User: How can an antibody grip a site where aromatic side chains lie among charged groups and exposed backbone? It has to cover the greasy parts without stranding the polar ones. The target is a polymerase beta nucleotidyltransferase domain-containing protein from Burkholderiales.

Target: MRKTSGVADVLTTALTPLEKQIAVAFIFGSVAQGRESATSDIDVMLIGSLGFDDAVRHLWPLQPSLSREINPQVFSCEQFAARVDEPFFRDVLGKPKLFLIGGNDELAELVGGEP

Starting Fv: VH: EVQLVQSGAEVKKPGESLKISCKGSGYSVTSHLVGWVRQMPGKGLEWMGYILLDDSLTRYSEKFKVQVTISADKSISTAYLQWSSLKASDTAMYYCARLDEETKYSPAFAVWGQGTLVTVSS VL: DIVMTQTPLSLSVTPGQPASISCRSSQSLKNSNSLSYLHWYLQKPGQSPQLLIYEISRRYSGVPDRFSGSGSGTDFTLKISRVEAEDVGVYYCMQYLHLLYTFGQGTKVEIK

The predicted pose of the binder on its target:
Amino acid sequence: MRKTSGVADVLTTALTPLEKQIAVAFIFGSVAQGRESATSDIDVMLIGSLGFDDAVRHLWPLQPSLSREINPQVFSCEQFAARVDEPFFRDVLGKPKLFLIGGNDELAELVGGEP
Amino acid sequence: EVQLVQSGAEVKKPGESLKISCKGSGYSVTSHLVGWVRQMPGKGLEWMGYILLDDSLTRYSEKFKVQVTISADKSISTAYLQWSSLKASDTAMYYCARLDEETKYSPAFAVWGQGTLVTVSS
Amino acid sequence: DIVMTQTPLSLSVTPGQPASISCRSSQSLKNSNSLSYLHWYLQKPGQSPQLLIYEISRRYSGVPDRFSGSGSGTDFTLKISRVEAEDVGVYYCMQYLHLLYTFGQGTKVEIK
């Protein structure tokens, strides 16, 4: 499994102020699949009580130093759980992820509805 | 309840500067993102850009990024749209908009100001 | 950039009859690493735009259930099951992708 630990570490550090508001966060898409180019966008899933503007506030300042766009996808835990059968969510859940906050156990709890 | 109140209509001449405002009020503080939309007379809606009030971080539509400046004063929950030198082609209605609790994750602009008519003529 | 194309551009409807408005995007959700959302707005004569449908098919609070949205990929549809006089105005689709918004050109709905 190829990892881009430098990008993941930078993002994890930037999300630290939001830790209590994030149940699960991970990189998905081409970066997580190991198919990235130097110009690939960084797709980030953020699930918790944070809002879209919280995600942008902490992630967008990283774009110049990374020379890449960061595309956050933000959901509440309730929204995510209710939508897991939709094609986009099934695709994301079935493919490699680089976790920033939480891991597979925490994600499985969201999908299964177990508090 | 979140409300957006825009500054009053403006009549200006080409070459003049202008700064119009969009002030938020109400109980919702979960979104600080304010967008701007232009509607030229008889035309459709055009997205201009948005700003995060707290950080003054901005994102512009490519068409508008050199034509206007979007700014904010977070202490009074106000966003601004500003021209340094108006042109007749800037004659339009300008709307501001914000997210609400229902749409903040979509994100979809659900709360709209009443609009500010800007007329630029000699 | 995303281009949103609406059809028809103008629609005259007999009161009580259904209406359908199509919106086509230049970029497909199937080929994106990001979820793309499509929203529908109504601008009644002399008024600010108002949100009708968000996330393709979700009715905004207070919107009558005669409005429905559907679609996937590049093709999206707003339906009004029974047009009423108060539904007159210009309908816009708007797509959110990569932190940017793009409106369609609008569809004017009139009562005949």

Model: That calls for matching the chemistry patch by patch. The structures and binding changes here are all computed, with no laboratory measurement. Numbering runs sequentially along each chain, not by an antibody scheme.

User: The first trial is light-chain R58D. What happens?

Model: R58 sits near a like charge, target R83. Reversing it is expected to make little difference, so the starting design remains the running best. The aspartate finds no steady partner, suggesting the repulsion matters little.

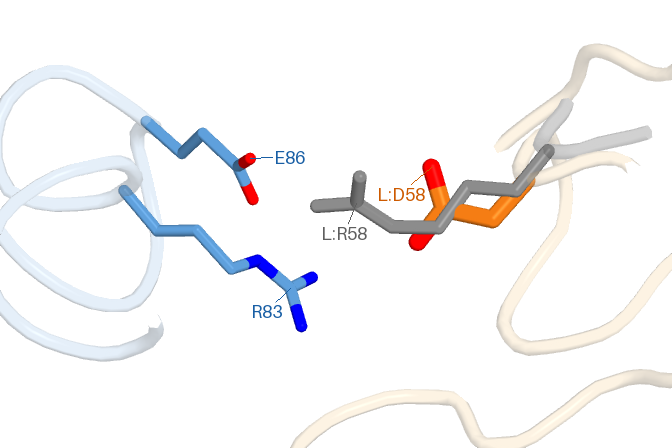
Light-chain R58D near target R83 and E86, with the old side chain gray, the new one orange and target residues blue. Only one of the repeated predictions is pictured each time, with dashes for its possible hydrogen bonds; some don't hold up in repeat predictions, and the text doesn't count them.

User: What about heavy-chain Y105K with light-chain S34A?

Model: Y105, in CDR-H3, hydrogen-bonds to the target's L50 backbone and lies against V74, F75, S76 and Q79. S34, in CDR-L1, bonds to target D43. The pair is expected to help and becomes the running best. The lysine loses Q79 but adds a bond to target G48's backbone, the alanine meets target Q73, and light-chain S32 bonds to target D43 and N71. Neither swap can take sole credit.

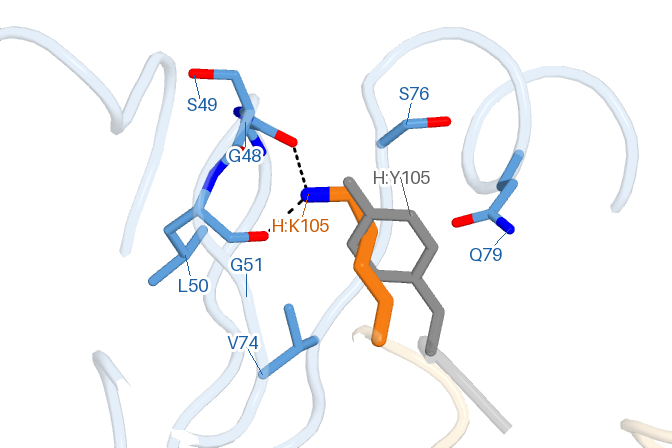
Heavy-chain Y105K among target G48, L50, V74, S76 and Q79.

User: And light-chain A34S with light-chain H98M?

Model: A34 rests on target Q73, while H98, in CDR-L3, grazes target D41, E69 and N71. Together the swaps are expected to hurt, and both are dropped. Neither new side chain makes much contact, and light-chain S32 loses its bonds, though the cause remains unclear.

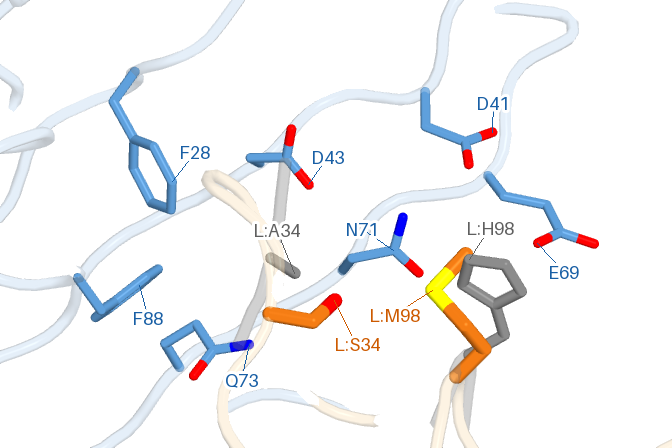
Light-chain A34S and H98M near target D41, E69, N71, Q73 and F88.

User: What does heavy-chain P107I do?

Model: This CDR-H3 proline sits against target F52. Isoleucine is expected to hurt badly, so proline stays. The variant cannot be placed reliably on the target; perhaps the proline ring holds the loop in shape.

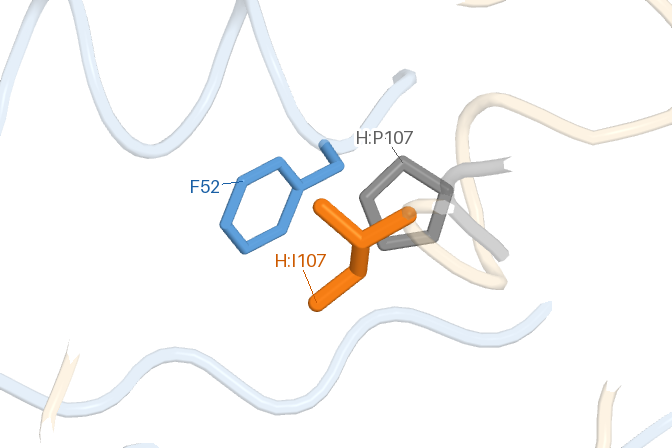
Heavy-chain P107I beside target F52.

User: How does light-chain A34G fare?

Model: It removes the methyl touching target Q73. The expected effect is neutral, and alanine is retained. Glycine only brushes target Q73 and F88, so the methyl seems dispensable.

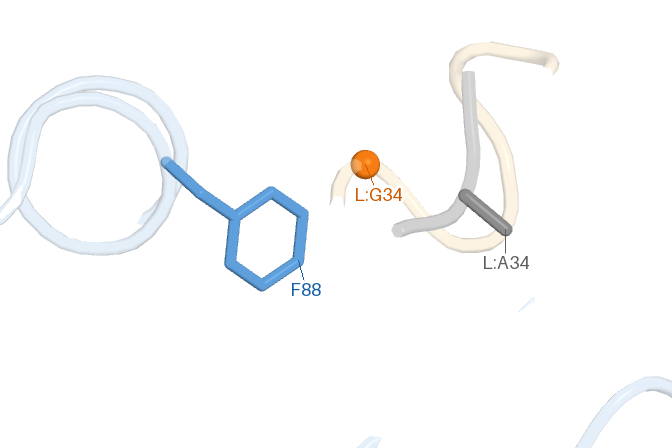
Light-chain A34G near target F88, with the old binder laid onto the new pose.

User: And light-chain N31S plus N33K?

Model: N31 shares a backbone hydrogen bond with target D41, while N33 touches target G29 and bonds to S30 and D43. Predicted binding hardly moves, and the running best stands. Both positions lose steady contact, as does light-chain S32. These polar links may be worth little more than bonds to water.

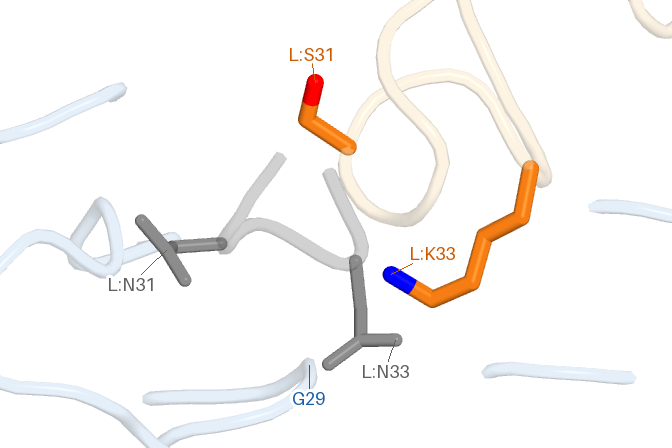
Light-chain N31S and N33K near target G29, with the old binder laid onto the new pose.

User: What about light-chain Y37R?

Model: In the running best, this CDR-L1 tyrosine only skims target V74 and F75. Arginine is expected to help greatly and is carried forward. It lies against F75 and hydrogen-bonds to target Q73 and the V74 backbone. Its reach and multiple donors probably suit this strand's polar groups.

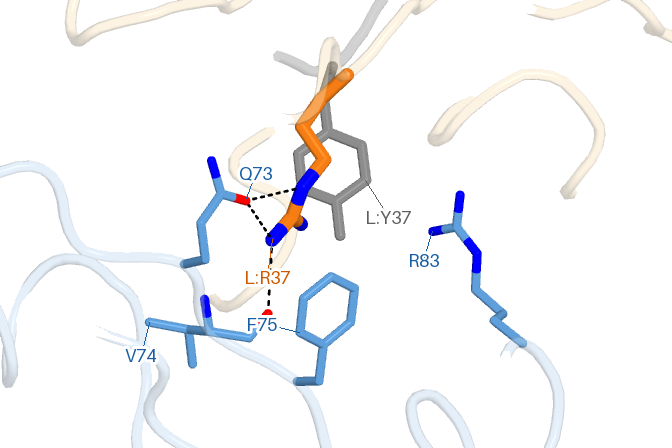
Light-chain Y37R with target Q73, V74, F75 and R83.

User: And heavy-chain L52R?

Model: L52, in CDR-H2, nestles against target V56 and R57. This swap is expected to hurt severely and is discarded. No trustworthy pose emerges, but a bulky positive group beside R57 plausibly brings crowding and repulsion.

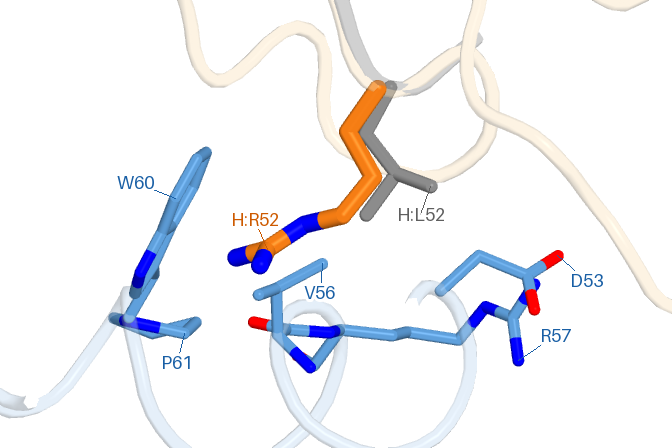
Heavy-chain L52R laid onto the earlier design's pose, near target D53, V56 and R57.

User: What comes of heavy-chain D55V?

Model: D55, in the same loop, now makes only glancing contact with target R57. Valine is expected to help and joins the running best. It settles against R57, suggesting that nonpolar contact here is worth more than a loosely engaged charge.

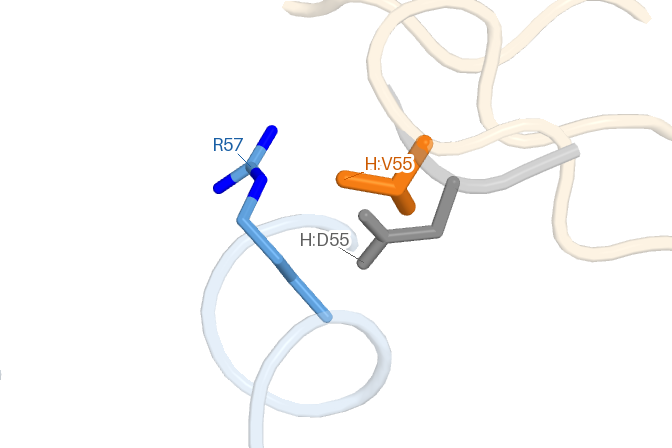
Heavy-chain D55V beside target R57.

User: How about heavy-chain R59Y with light-chain R37M?

Model: R59 lies on target W60 and forms a salt bridge with E69, while R37 holds the target's Q73 to F75 stretch. The combination is expected to hurt, so both arginines stay. Tyrosine scarcely reaches E69, and methionine keeps F75 but neither hydrogen bond. Either loss could be responsible.

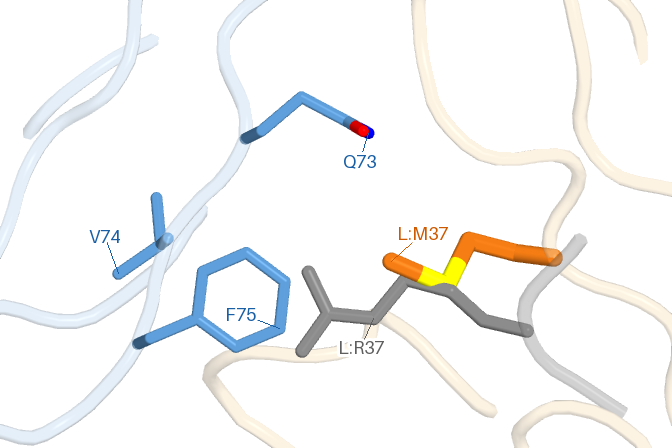
Light-chain R37M with target Q73, V74 and F75.

User: And heavy-chain K105Y with light-chain R37Y?

Model: K105 now bonds to the backbone of target S49 and L50 and covers V74 to S76; R37 bonds to target Q73 and V74. Restoring both tyrosines is expected to hurt greatly, and neither is kept. Y105 retains broad contact, Y37 hardly any, and both lack the bonds. Given the earlier Y37R trial, losing arginine probably explains much of this.

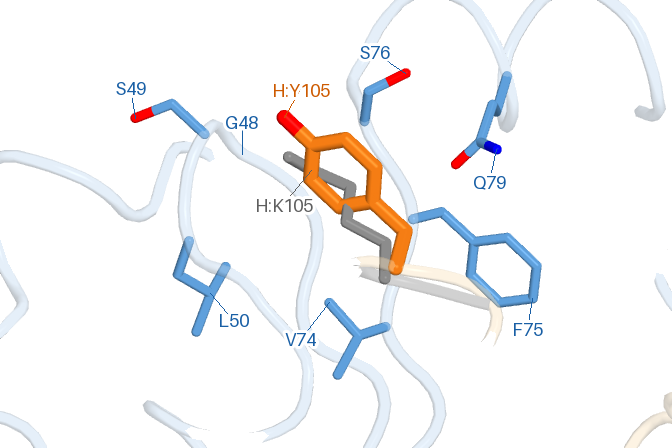
Heavy-chain K105Y among target S49, L50, V74, F75 and Q79.

User: What does light-chain L35Y do?

Model: L35, in CDR-L1, sits among target F75, F88 and F89. Tyrosine is expected to hurt, so leucine remains. The ring keeps those neighbors, adds target Q73 and bonds to R83, so the contacts alone do not explain the result.

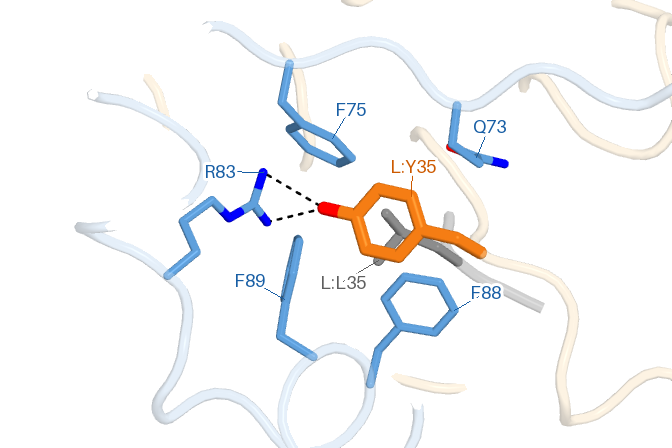
Light-chain L35Y among target Q73, F75, R83, F88 and F89.

User: And heavy-chain P107S?

Model: This again replaces the proline on target F52. It is expected to hurt a great deal and is set aside. Serine still touches F52, but heavy-chain Y50 and K104 lose packing against target W60 and G51, respectively. With isoleucine also disfavored, loop geometry is a likely explanation.

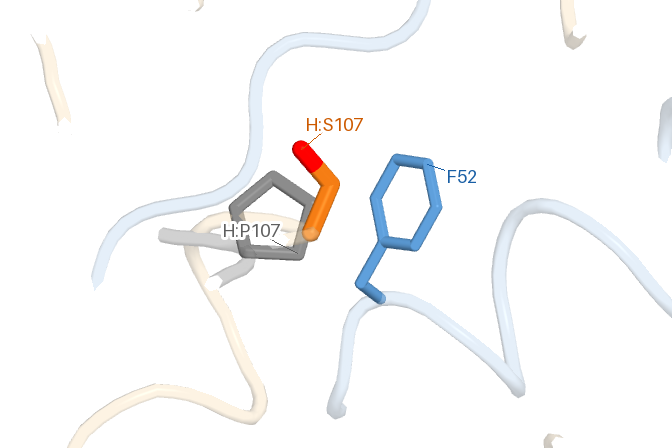
Heavy-chain P107S beside target F52.

User: What about light-chain R58Y?

Model: R58, in CDR-L2, now just grazes target Q79. No appreciable change is expected, and the running best holds. Tyrosine merely brushes target R83, consistent with a peripheral position.

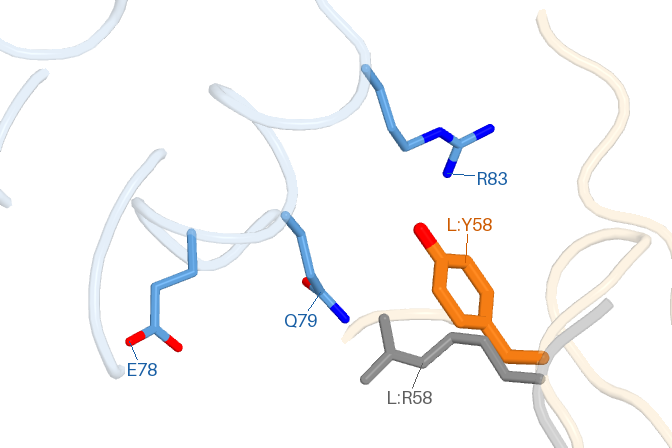
Light-chain R58Y near target E78, Q79 and R83.

User: How does heavy-chain K105F fare?

Model: K105 bonds to the target's S49 and L50 backbone and lies along V74 to S76. Phenylalanine is expected neither to help nor to hurt, so lysine stays. The ring covers the same surface plus target Q79, without the bonds, and light-chain R58 gains a salt bridge to target E78. Coverage may matter more here than charge.

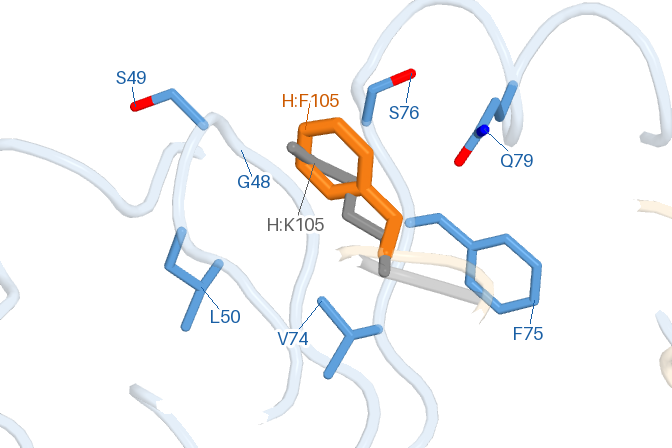
Heavy-chain K105F among target S49, L50, V74, F75 and Q79.

User: And heavy-chain V29S with light-chain A34S?

Model: V29, in CDR-H1, has no stable target contact, and A34 now only skims target F88. Binding is expected to stay level, and neither swap is adopted. The serines leave that picture unchanged, suggesting both positions are tolerant in this design.

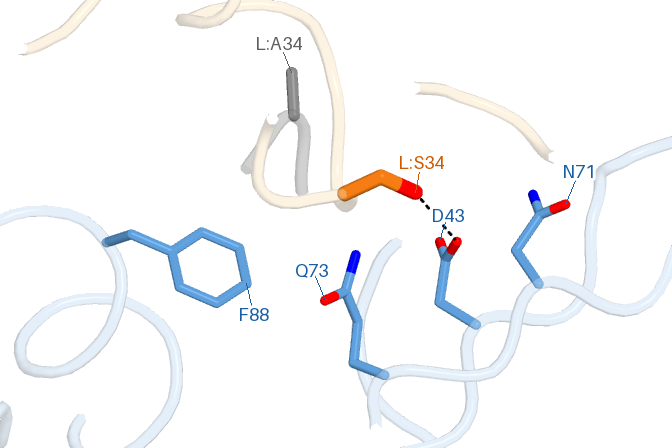
Light-chain A34S near target D43, N71, Q73 and F88.

User: What happens with heavy-chain R59I?

Model: R59, in CDR-H2, spans target W60 and E69. Isoleucine is expected to hurt sharply and is rejected. It still touches W60 but cannot form the salt bridge, and heavy-chain Y50 loses its hold on W60. The position probably needs arginine's combination of length and charge.

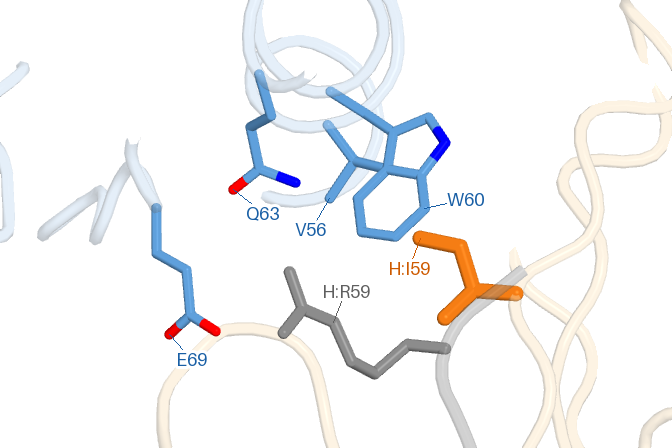
Heavy-chain R59I near target W60 and E69.

User: Which design is best overall?

Model: The one carrying heavy-chain D55V and Y105K with light-chain S34A and Y37R. Together these swaps are expected to help greatly relative to the start, and the interface is modelled with confidence.

Final Fv: VH: EVQLVQSGAEVKKPGESLKISCKGSGYSVTSHLVGWVRQMPGKGLEWMGYILLDVSLTRYSEKFKVQVTISADKSISTAYLQWSSLKASDTAMYYCARLDEETKKSPAFAVWGQGTLVTVSS VL: DIVMTQTPLSLSVTPGQPASISCRSSQSLKNSNALSRLHWYLQKPGQSPQLLIYEISRRYSGVPDRFSGSGSGTDFTLKISRVEAEDVGVYYCMQYLHLLYTFGQGTKVEIK

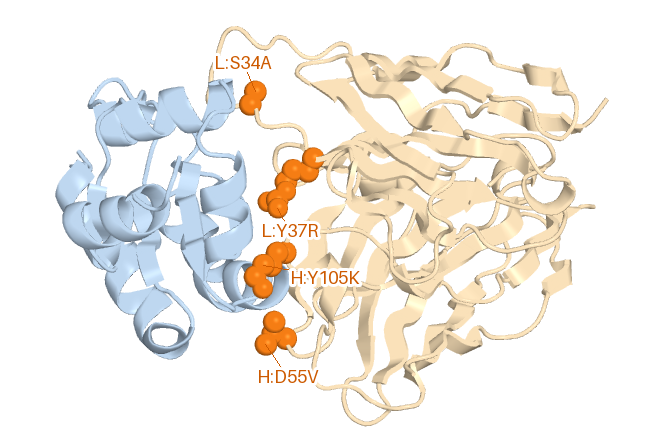
The whole final complex, with the target pale blue, the binder pale orange and the side chains that differ from the start as orange spheres.

User: So what does this target want from a binder?

Model: The predictions favor arginine at light-chain 37, bonding to target Q73 and the V74 backbone, and at heavy-chain 59, joining target W60 and E69. They favor proline at heavy-chain 107 against target F52, leucine at light-chain 35 among the target's phenylalanines, and aliphatic side chains at heavy-chain 52 and 55 beside target R57. Heavy-chain 105 can cover its patch with lysine or phenylalanine, while light-chain 31, 33, 34 and 58 appear tolerant.

They argue against replacing that proline, putting arginine at heavy-chain 52, enlarging light-chain 35 to tyrosine, or trading either key arginine for a side chain that loses its polar contacts.